# Remodelling a nanobody interface against a Veillonella GIY-YIG protein

The target is a GIY-YIG domain-containing protein from Veillonella: MSQFYTYMVECADGSLYTGWTVDLKQRVAAHNGEIPGGSKYTRTRRPVSLVWFTAFDRKQDAQSMEYQVKRMPREQKRALVAAFAKANPTLIDDILQGV

The starting binder is a nanobody (VHH): EVQLVESGGGLVQPGGSLRLSCAASGFTFNIFNEIHWVRRAPGKGEELVARLQLYNGKTYYADSVKGRFTISADISKNTAYLQMNSLRVEDTAVYYCARVFIGVPAGLSNSGGSHWGQGTLVTVSS

A model of the two together, with the target as the first chain:
């Protein structure tokens, strides 16, 4: 079945950008300008790195999570990133390096 | 419709064993899932008993069950298990299986995806 992701990238200036996608690797590459389709926010703040994600079976769940995460205070977003890295220390590298 | 159905509960004497099953339908377990076993004993809140991360196979067990309980999954049967050995009276509880997506923030319990079964009763009594 298709997977729908909500994610955060950390930009070069230390800011966090939240989005959703069907393809994490493609989306991160787009944000970094390696392929078309990035965002205006991340374009001027490259490089960006994937720092958190979750996955859902339904698009609406990923979009709902994106909306809720965007509204989090910065400190709460940072705590989420830290907890994800602690629980899943190699997962992001495996997804991105496994190309 | 997404469903999880637990089975294998029952009455057992102290020192006995039971294997709980959690059959999933409406979705297939995948590497972005965690499987949780949670129990609720009379007069107590919920306790996370066992956790399995499907991505890496890592497990977590509550201290109260460590060494006695084993969580596993058979992906080809879309089923998770809790093997319970050396059962004690204090293990008496309703046991629930849940599928949880990795990375979901704590406190966003109503954010999509998490599903719980209806529970299976385990009674340990002499």
């Amino acid at each position: 079945m298709s997977q729908f992701y909500t994610y955060m990238v950390e930009c070069a200036d230390g800011s966090l950008y939240t989005g959703w996608t069907v393809d994490l690797k493609q989306r991160v590459a787009a944000h970094n300008g390696e392929i078309p389709g990035g965002s205006k926010y991340t374009r001027t703040r490259r490089p960006v790195s994937l720092v958190w994600f979750t996955a859902f079976d339904r698009k609406q769940d990923a979009q709902s999570m994106e909306y809720q995460v965007k509204r989090m205070p910065r400190e709460q977003k940072r705590a989420l990133v830290a907890a994800f890295a602690k629980a899943n220390p190699t997962l992001i590298d495996d997804i991105l390096q496994g190309v | 419709e997404v469903q999880l159905v637990e089975s294998g509960g029952g009455l057992v004497q102290p020192g006995g064993s039971l294997r709980l099953s959690c059959a999933a339908s409406g979705f297939t377990f995948n590497i972005f899932n965690e499987i949780h076993w949670v129990r609720r004993a009379p007069g107590k809140g919920e306790e996370l008993v066992a956790r399995l991360q499907l991505y890496n196979g890592k497990t977590y067990y509550a201290d109260s069950v460590k060494g006695r309980f084993t969580i596993s999954a058979d992906i080809s049967k879309n089923t998770a298990y809790l093997q319970m050995n050396s059962l004690r009276v204090e293990d008496t509880a309703v046991y629930y299986c849940a599928r949880v997506f990795i990375g979901v923030p704590a406190g966003l319990s109503n954010s999509g995806g998490s599903h719980w079964g209806q529970g299976t009763l385990v009674t340990v009594s002499s």

Residues are numbered sequentially along each chain, not by an antibody scheme. The site combines target strand residues Trp52 to Phe56, the adjoining loop residue Asp57, and helices bearing Met65, Leu80 and Leu91. The binder's CDR3 makes most of the starting contacts, hydrogen bonding to the strand through its backbone, while Phe32 in CDR1 and Tyr55 in CDR2 add aromatic packing.

All structures and outcomes here are computed predictions, with no experiment to confirm them. Each mutant carries replacements in the binder and is compared with the working design, the best one up to that point.

## 1. Gly113→Phe

Gly113→Phe makes a far better predicted binder and becomes the working design. This CDR3 glycine only grazes target Asp61, whereas the phenylalanine lies against target Phe56, Asp61, Ser64 and Met65. Neighbouring contacts shift too, with binder Val104 reaching target Met65. The ring probably helps by covering a partly hydrophobic patch between strand and helix.

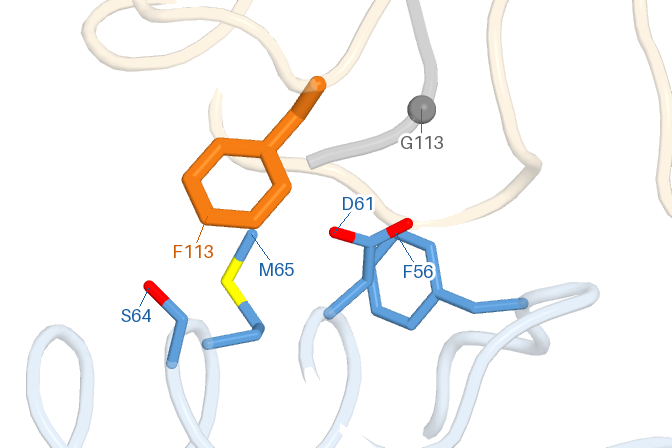
Gly113→Phe, with the old binder laid onto the new pose, shows the old residue in gray, the new in orange, and target Phe56, Asp61, Ser64 and Met65 in blue. Only one of the repeated predictions is pictured each time, with dashes for its possible hydrogen bonds; the text counts only contacts that most of the models share.

## 2. Ile102→Phe

Ile102→Phe in CDR3 is a large predicted loss, so isoleucine stays. Both residues make a backbone hydrogen bond to target Thr54 and touch target Leu91, but the ring trades target Asn88 for Phe53 and Phe84. These plausible aromatic contacts do not explain the loss, though the ring may be too bulky to sit comfortably.

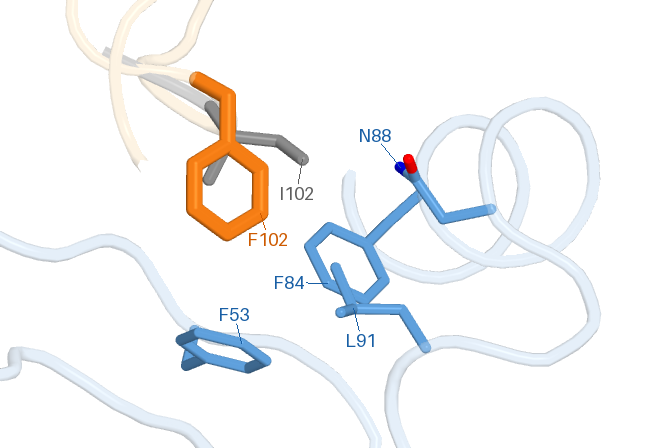
Ile102→Phe is shown with target Phe53, Phe84, Asn88 and Leu91.

## 3. Gly112→Tyr

Gly112→Tyr scores about level with the working design and is not kept. The CDR3 glycine has no persistent partner, while tyrosine hydrogen bonds to target Arg58 and Asp61 and rests against the latter. Such bonds may only repay the cost of displacing water from charged groups.

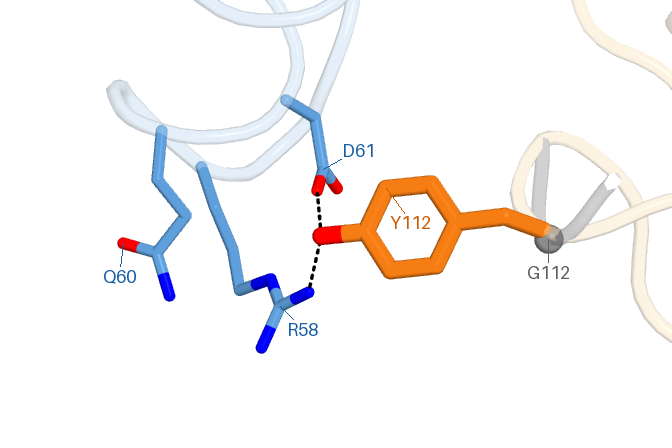
Gly112→Tyr appears beside target Arg58, Gln60 and Asp61.

## 4. Gly103→Leu

Gly103→Leu underperforms badly in silico and is discarded. The glycine makes a backbone hydrogen bond from CDR3 to target Trp52. The mutant cannot be placed reliably on the target, so there are no new contacts to read, but I suspect this close backbone approach leaves no room for a large side chain.

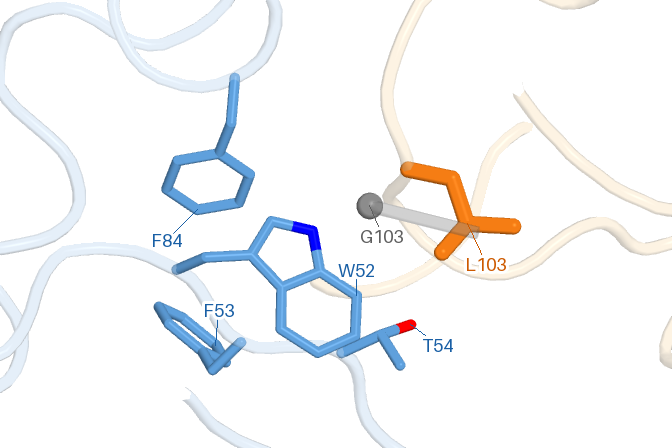
Gly103→Leu is shown with target Trp52, Phe53, Thr54 and Phe84.

## 5. Tyr55→Leu

Tyr55→Leu is expected to reduce affinity, and the CDR2 tyrosine stays. Leucine preserves the contact with target Leu91 but cannot hydrogen bond to target Asp94. Elsewhere, binder Asn30 and Arg51 gain hydrogen bonds while Phe32, Ile102 and Pro105 lose some packing. Hydrophobicity alone seems a poor substitute for the ring and its hydroxyl.

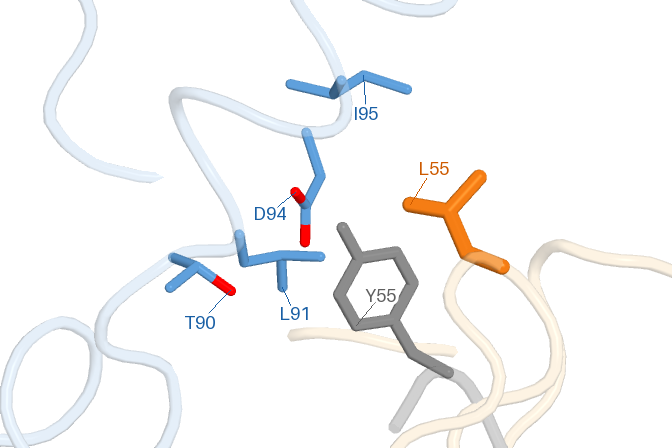
Tyr55→Leu is drawn among target Thr90, Leu91, Asp94 and Ile95.

## 6. Arg99→Tyr and Ile102→Asn

Together, Arg99→Tyr and Ile102→Asn score far below the working design, and neither is kept. No dependable bound arrangement emerges. The first replacement removes the charge that pairs CDR3 with target Asp57, and the second puts a polar amide where isoleucine meets target Asn88 and Leu91. Either could be responsible.

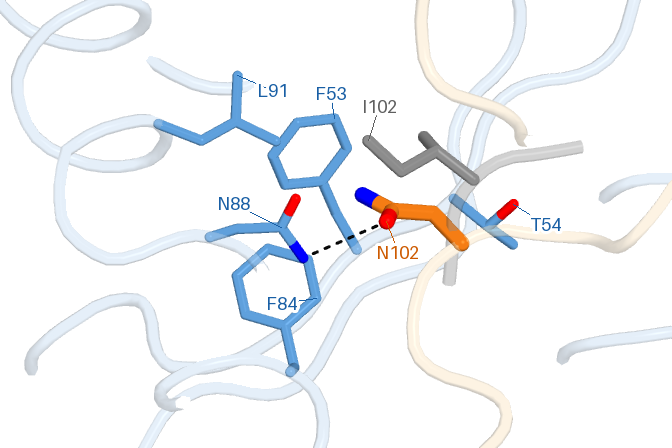
Ile102→Asn is shown with target Phe53, Thr54, Phe84, Asn88 and Leu91.

## 7. Pro105→Gly and Phe113→Gly

Combining Pro105→Gly with Phe113→Gly gives a much poorer predicted binder, which is dropped. Proline's packing against target Met65, Met72 and Leu80 shrinks to a glancing touch on Leu80, and binder position 113 now only brushes target Phe56. Lost hydrophobic burial and a floppier CDR3 are both likely, although the two replacements' shares cannot be separated.

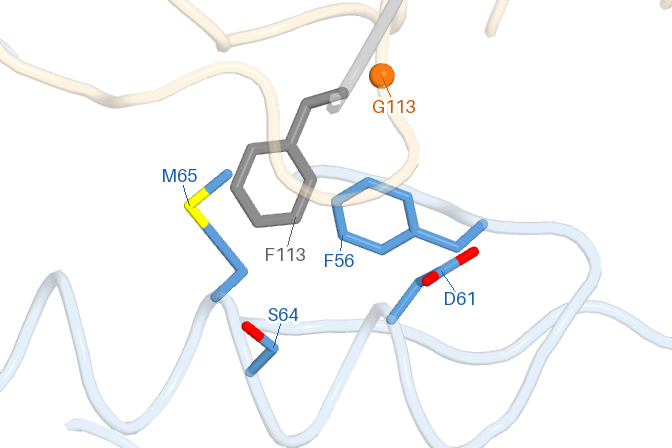
Phe113→Gly appears with target Phe56, Asp61, Ser64 and Met65.

## 8. Phe32→Pro and Ile102→Val

Phe32→Pro with Ile102→Val is a large predicted loss, leaving the working design unchanged. The CDR1 phenylalanine spans target Gln3, Tyr5, Phe53, Ala55 and Ile95, of which proline reaches only Ala55. Valine keeps the backbone bond to target Thr54 and contacts target Phe53 and Leu91. The missing ring is the more obvious suspect, but this mutant does not isolate it.

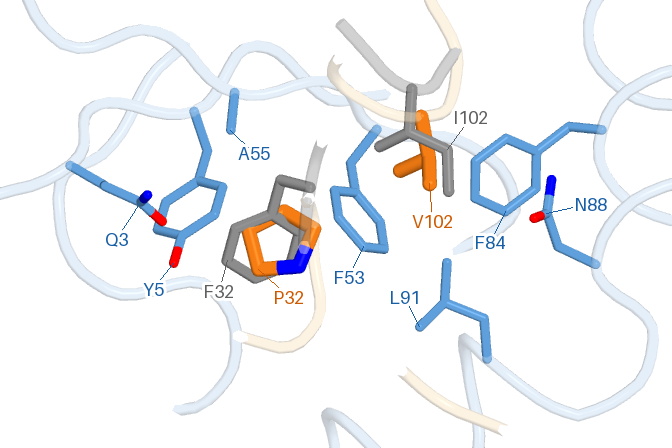
Phe32→Pro and Ile102→Val are shown with target residues including Gln3, Tyr5, Phe53, Ala55 and Leu91.

## 9. Gly103→Arg

Gly103→Arg scores far below the working design and is rejected. Where glycine offers a backbone bond to target Trp52, arginine, like leucine, yields no trustworthy complex. Since a charged and a hydrophobic side chain fare alike, the problem is probably space or backbone geometry.

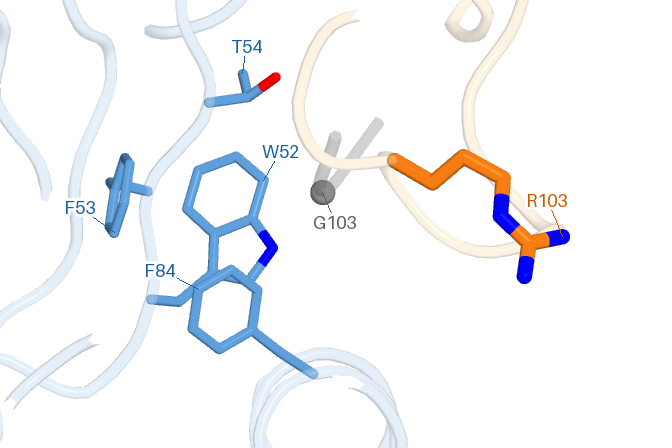
Gly103→Arg is drawn beside target Trp52, Phe53, Thr54 and Phe84.

## 10. Gln53→Ile

Gln53→Ile is expected to enhance affinity and joins the working design. The CDR2 glutamine hydrogen bonds to target Asn88, whereas isoleucine merely skims target Ala87 and Asn88. However, binder Asn56 and Lys58 now bond to the backbone of target Ala87 and Lys86, respectively. The benefit may be indirect, with CDR2 settling better against the end of this helix.

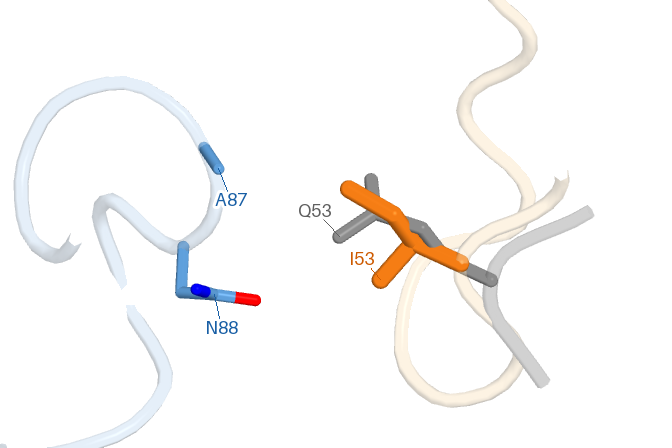
Gln53→Ile is shown with target Ala87 and Asn88.

## 11. Phe113→Leu

Phe113→Leu underperforms in silico, so phenylalanine remains. Leucine contacts target Phe56 and Asp61 but gives up target Ser64, Met65 and Gln68, which the ring covers in the working design. Extra packing by binder Val104 and Leu108 does not compensate. The patch seems to favor a broad aromatic face.

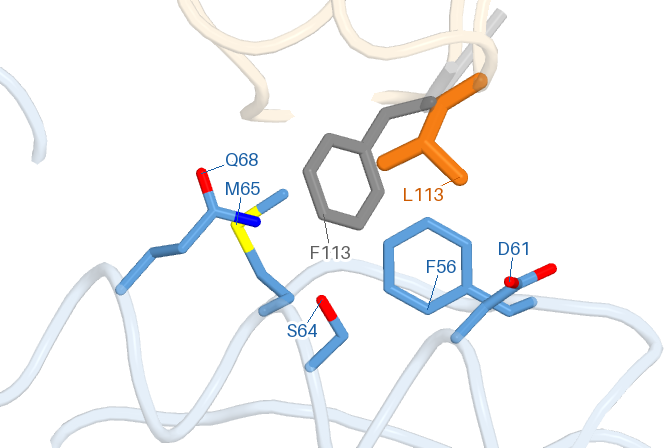
Phe113→Leu appears among target Phe56, Asp61, Ser64, Met65 and Gln68.

## 12. Lys58→Leu

Lys58→Leu leaves predicted binding essentially unchanged and is not adopted. The hydrogen bond from this CDR2 position to the backbone of target Lys86 disappears, and leucine makes only marginal contact with target Ala87. That bond alone is apparently worth little.

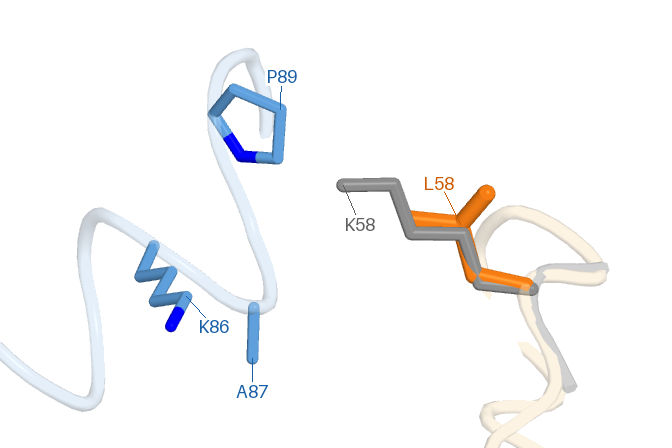
Lys58→Leu is shown with target Lys86, Ala87 and Pro89.

## 13. Tyr55→Arg

Tyr55→Arg gives a poorer predicted binder and is set aside. Arginine still lies against target Leu91 and adds a hydrogen bond to target Asn88, but binder Asn56 and Lys58 lose their bonds to the target backbone. With leucine also falling short, the tyrosine ring may be what seats CDR2 well.

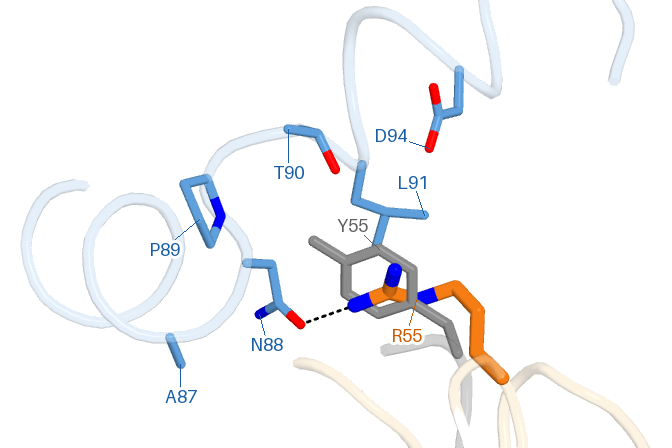
Tyr55→Arg is drawn with target residues including Ala87, Asn88, Leu91 and Asp94.

## 14. Arg99→Asn and Gly103→Arg

Arg99→Asn plus Gly103→Arg is a heavy predicted loss, and neither is carried forward. Asparagine cannot reproduce the salt bridge to target Asp57, and the binder's placement becomes too uncertain to interpret. Because Gly103→Arg does similar damage alone, we learn little about binder position 99.

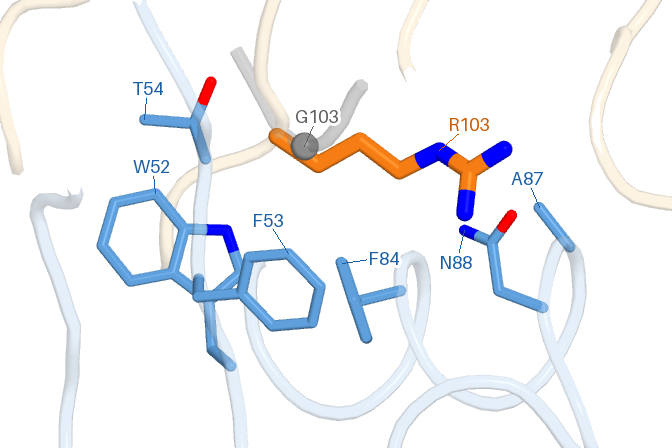
Gly103→Arg, with the mutant laid onto the earlier design's pose, is shown near target Trp52, Phe53, Thr54 and Phe84.

## 15. Ile102→Val and Gly107→Glu

Ile102→Val with Gly107→Glu outperforms the working design in silico, and both are adopted. Valine retains the backbone bond to target Thr54 and exchanges target Asn88 for Phe53 and Phe84, suitable partners for a small hydrophobic group. Glutamate hydrogen bonds to target Gln76 from a CDR3 position that previously had no stable contact. Either or both could supply the gain. Valine's acceptability here also adds suspicion to Phe32→Pro in mutant 8.

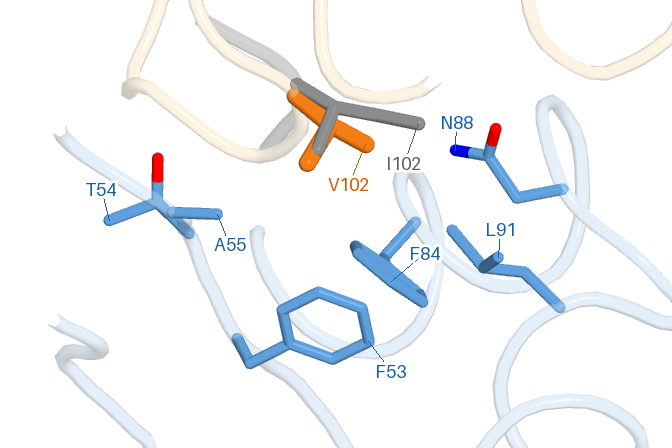
Ile102→Val appears with target residues including Phe53, Thr54, Phe84 and Asn88.

## 16. Asn30→Ser and Tyr55→Arg

Asn30→Ser with Tyr55→Arg is expected to reduce affinity sharply, and the pair is dropped. In CDR1, serine loses asparagine's faint contacts with target Met1 and Asp57. Arginine keeps target Leu91 and forms a salt bridge to target Asp94 in place of tyrosine's hydrogen bond and packing. Yet binder Ile53, Asn56 and Lys58 lose their contacts at target Lys86 and Ala87. This echoes mutant 13 and suggests an unseated CDR2, though serine may contribute.

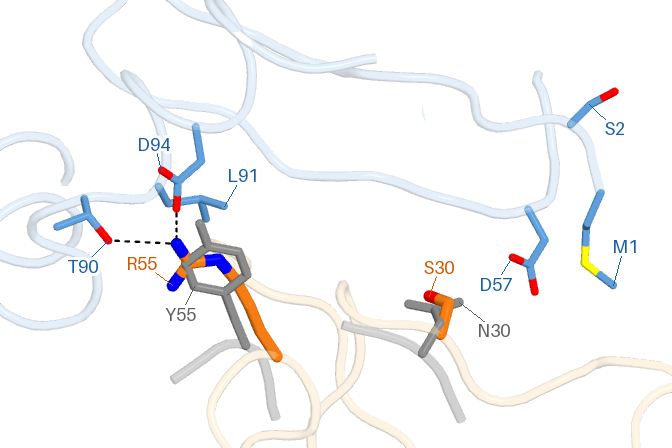
Asn30→Ser and Tyr55→Arg are shown with target residues including Met1, Asp57, Leu91 and Asp94.

## 17. Arg99→Tyr

Arg99→Tyr alone makes a far poorer predicted binder, so arginine stays. The salt bridge to target Asp57 vanishes, and tyrosine finds no lasting partner. Binder Phe27 and Asn30 pick up contacts, while Phe32, Ile53 and Asn56 lose some. The charge pair probably helps to position the whole nanobody.

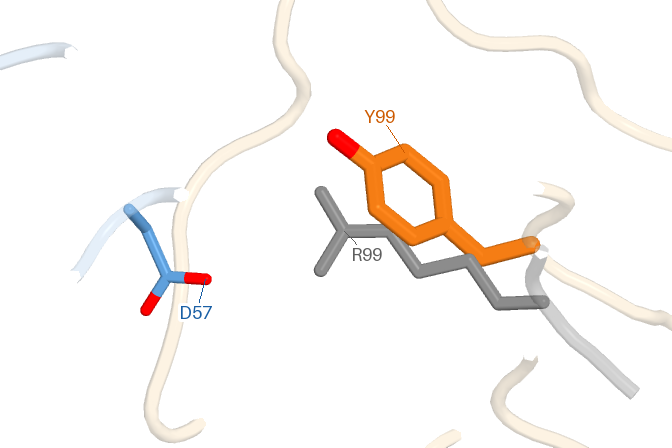
Arg99→Tyr is shown beside target Asp57.

## The final design and what the target favors

The best design overall carries Gln53→Ile, Ile102→Val, Gly107→Glu and Gly113→Phe. It scores far above the starting nanobody, and its interface is predicted with confidence.

Its sequence is: EVQLVESGGGLVQPGGSLRLSCAASGFTFNIFNEIHWVRRAPGKGEELVARLILYNGKTYYADSVKGRFTISADISKNTAYLQMNSLRVEDTAVYYCARVFVGVPAELSNSGFSHWGQGTLVTVSS

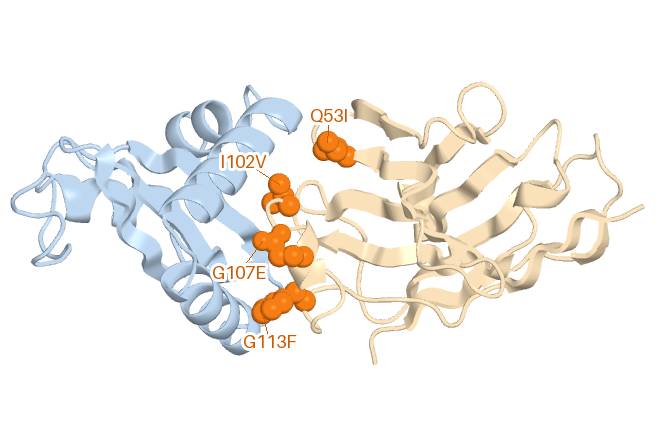
The final complex shows the target in pale blue and the binder in pale orange, with side chains that differ from the start as orange spheres.

The predictions favor a CDR3 that runs close to the target strand, with backbone bonds to target Trp52 and Thr54. That means glycine at binder position 103 and a compact, branched hydrophobic residue, valine or isoleucine, at 102. Binder Arg99 supplies the positive charge for target Asp57, and Phe113 covers the patch around target Phe56 and Met65 better than leucine or glycine. Binder Phe32, Pro105 and Glu107 look worth keeping, although each changes only alongside another replacement. Binder Phe101, Val104 and Leu108 add hydrophobic packing whose importance is untested.

In CDR2, the predictions favor tyrosine at 55 against target Leu91 and Asp94, and isoleucine over glutamine at 53, near target Ala87. They argue against large side chains at binder position 103, phenylalanine at 102, leucine or arginine at 55, and losing the charge at 99. An added polar contact is no guarantee of a predicted gain, especially when the neighbouring residues lose their own hold on the target.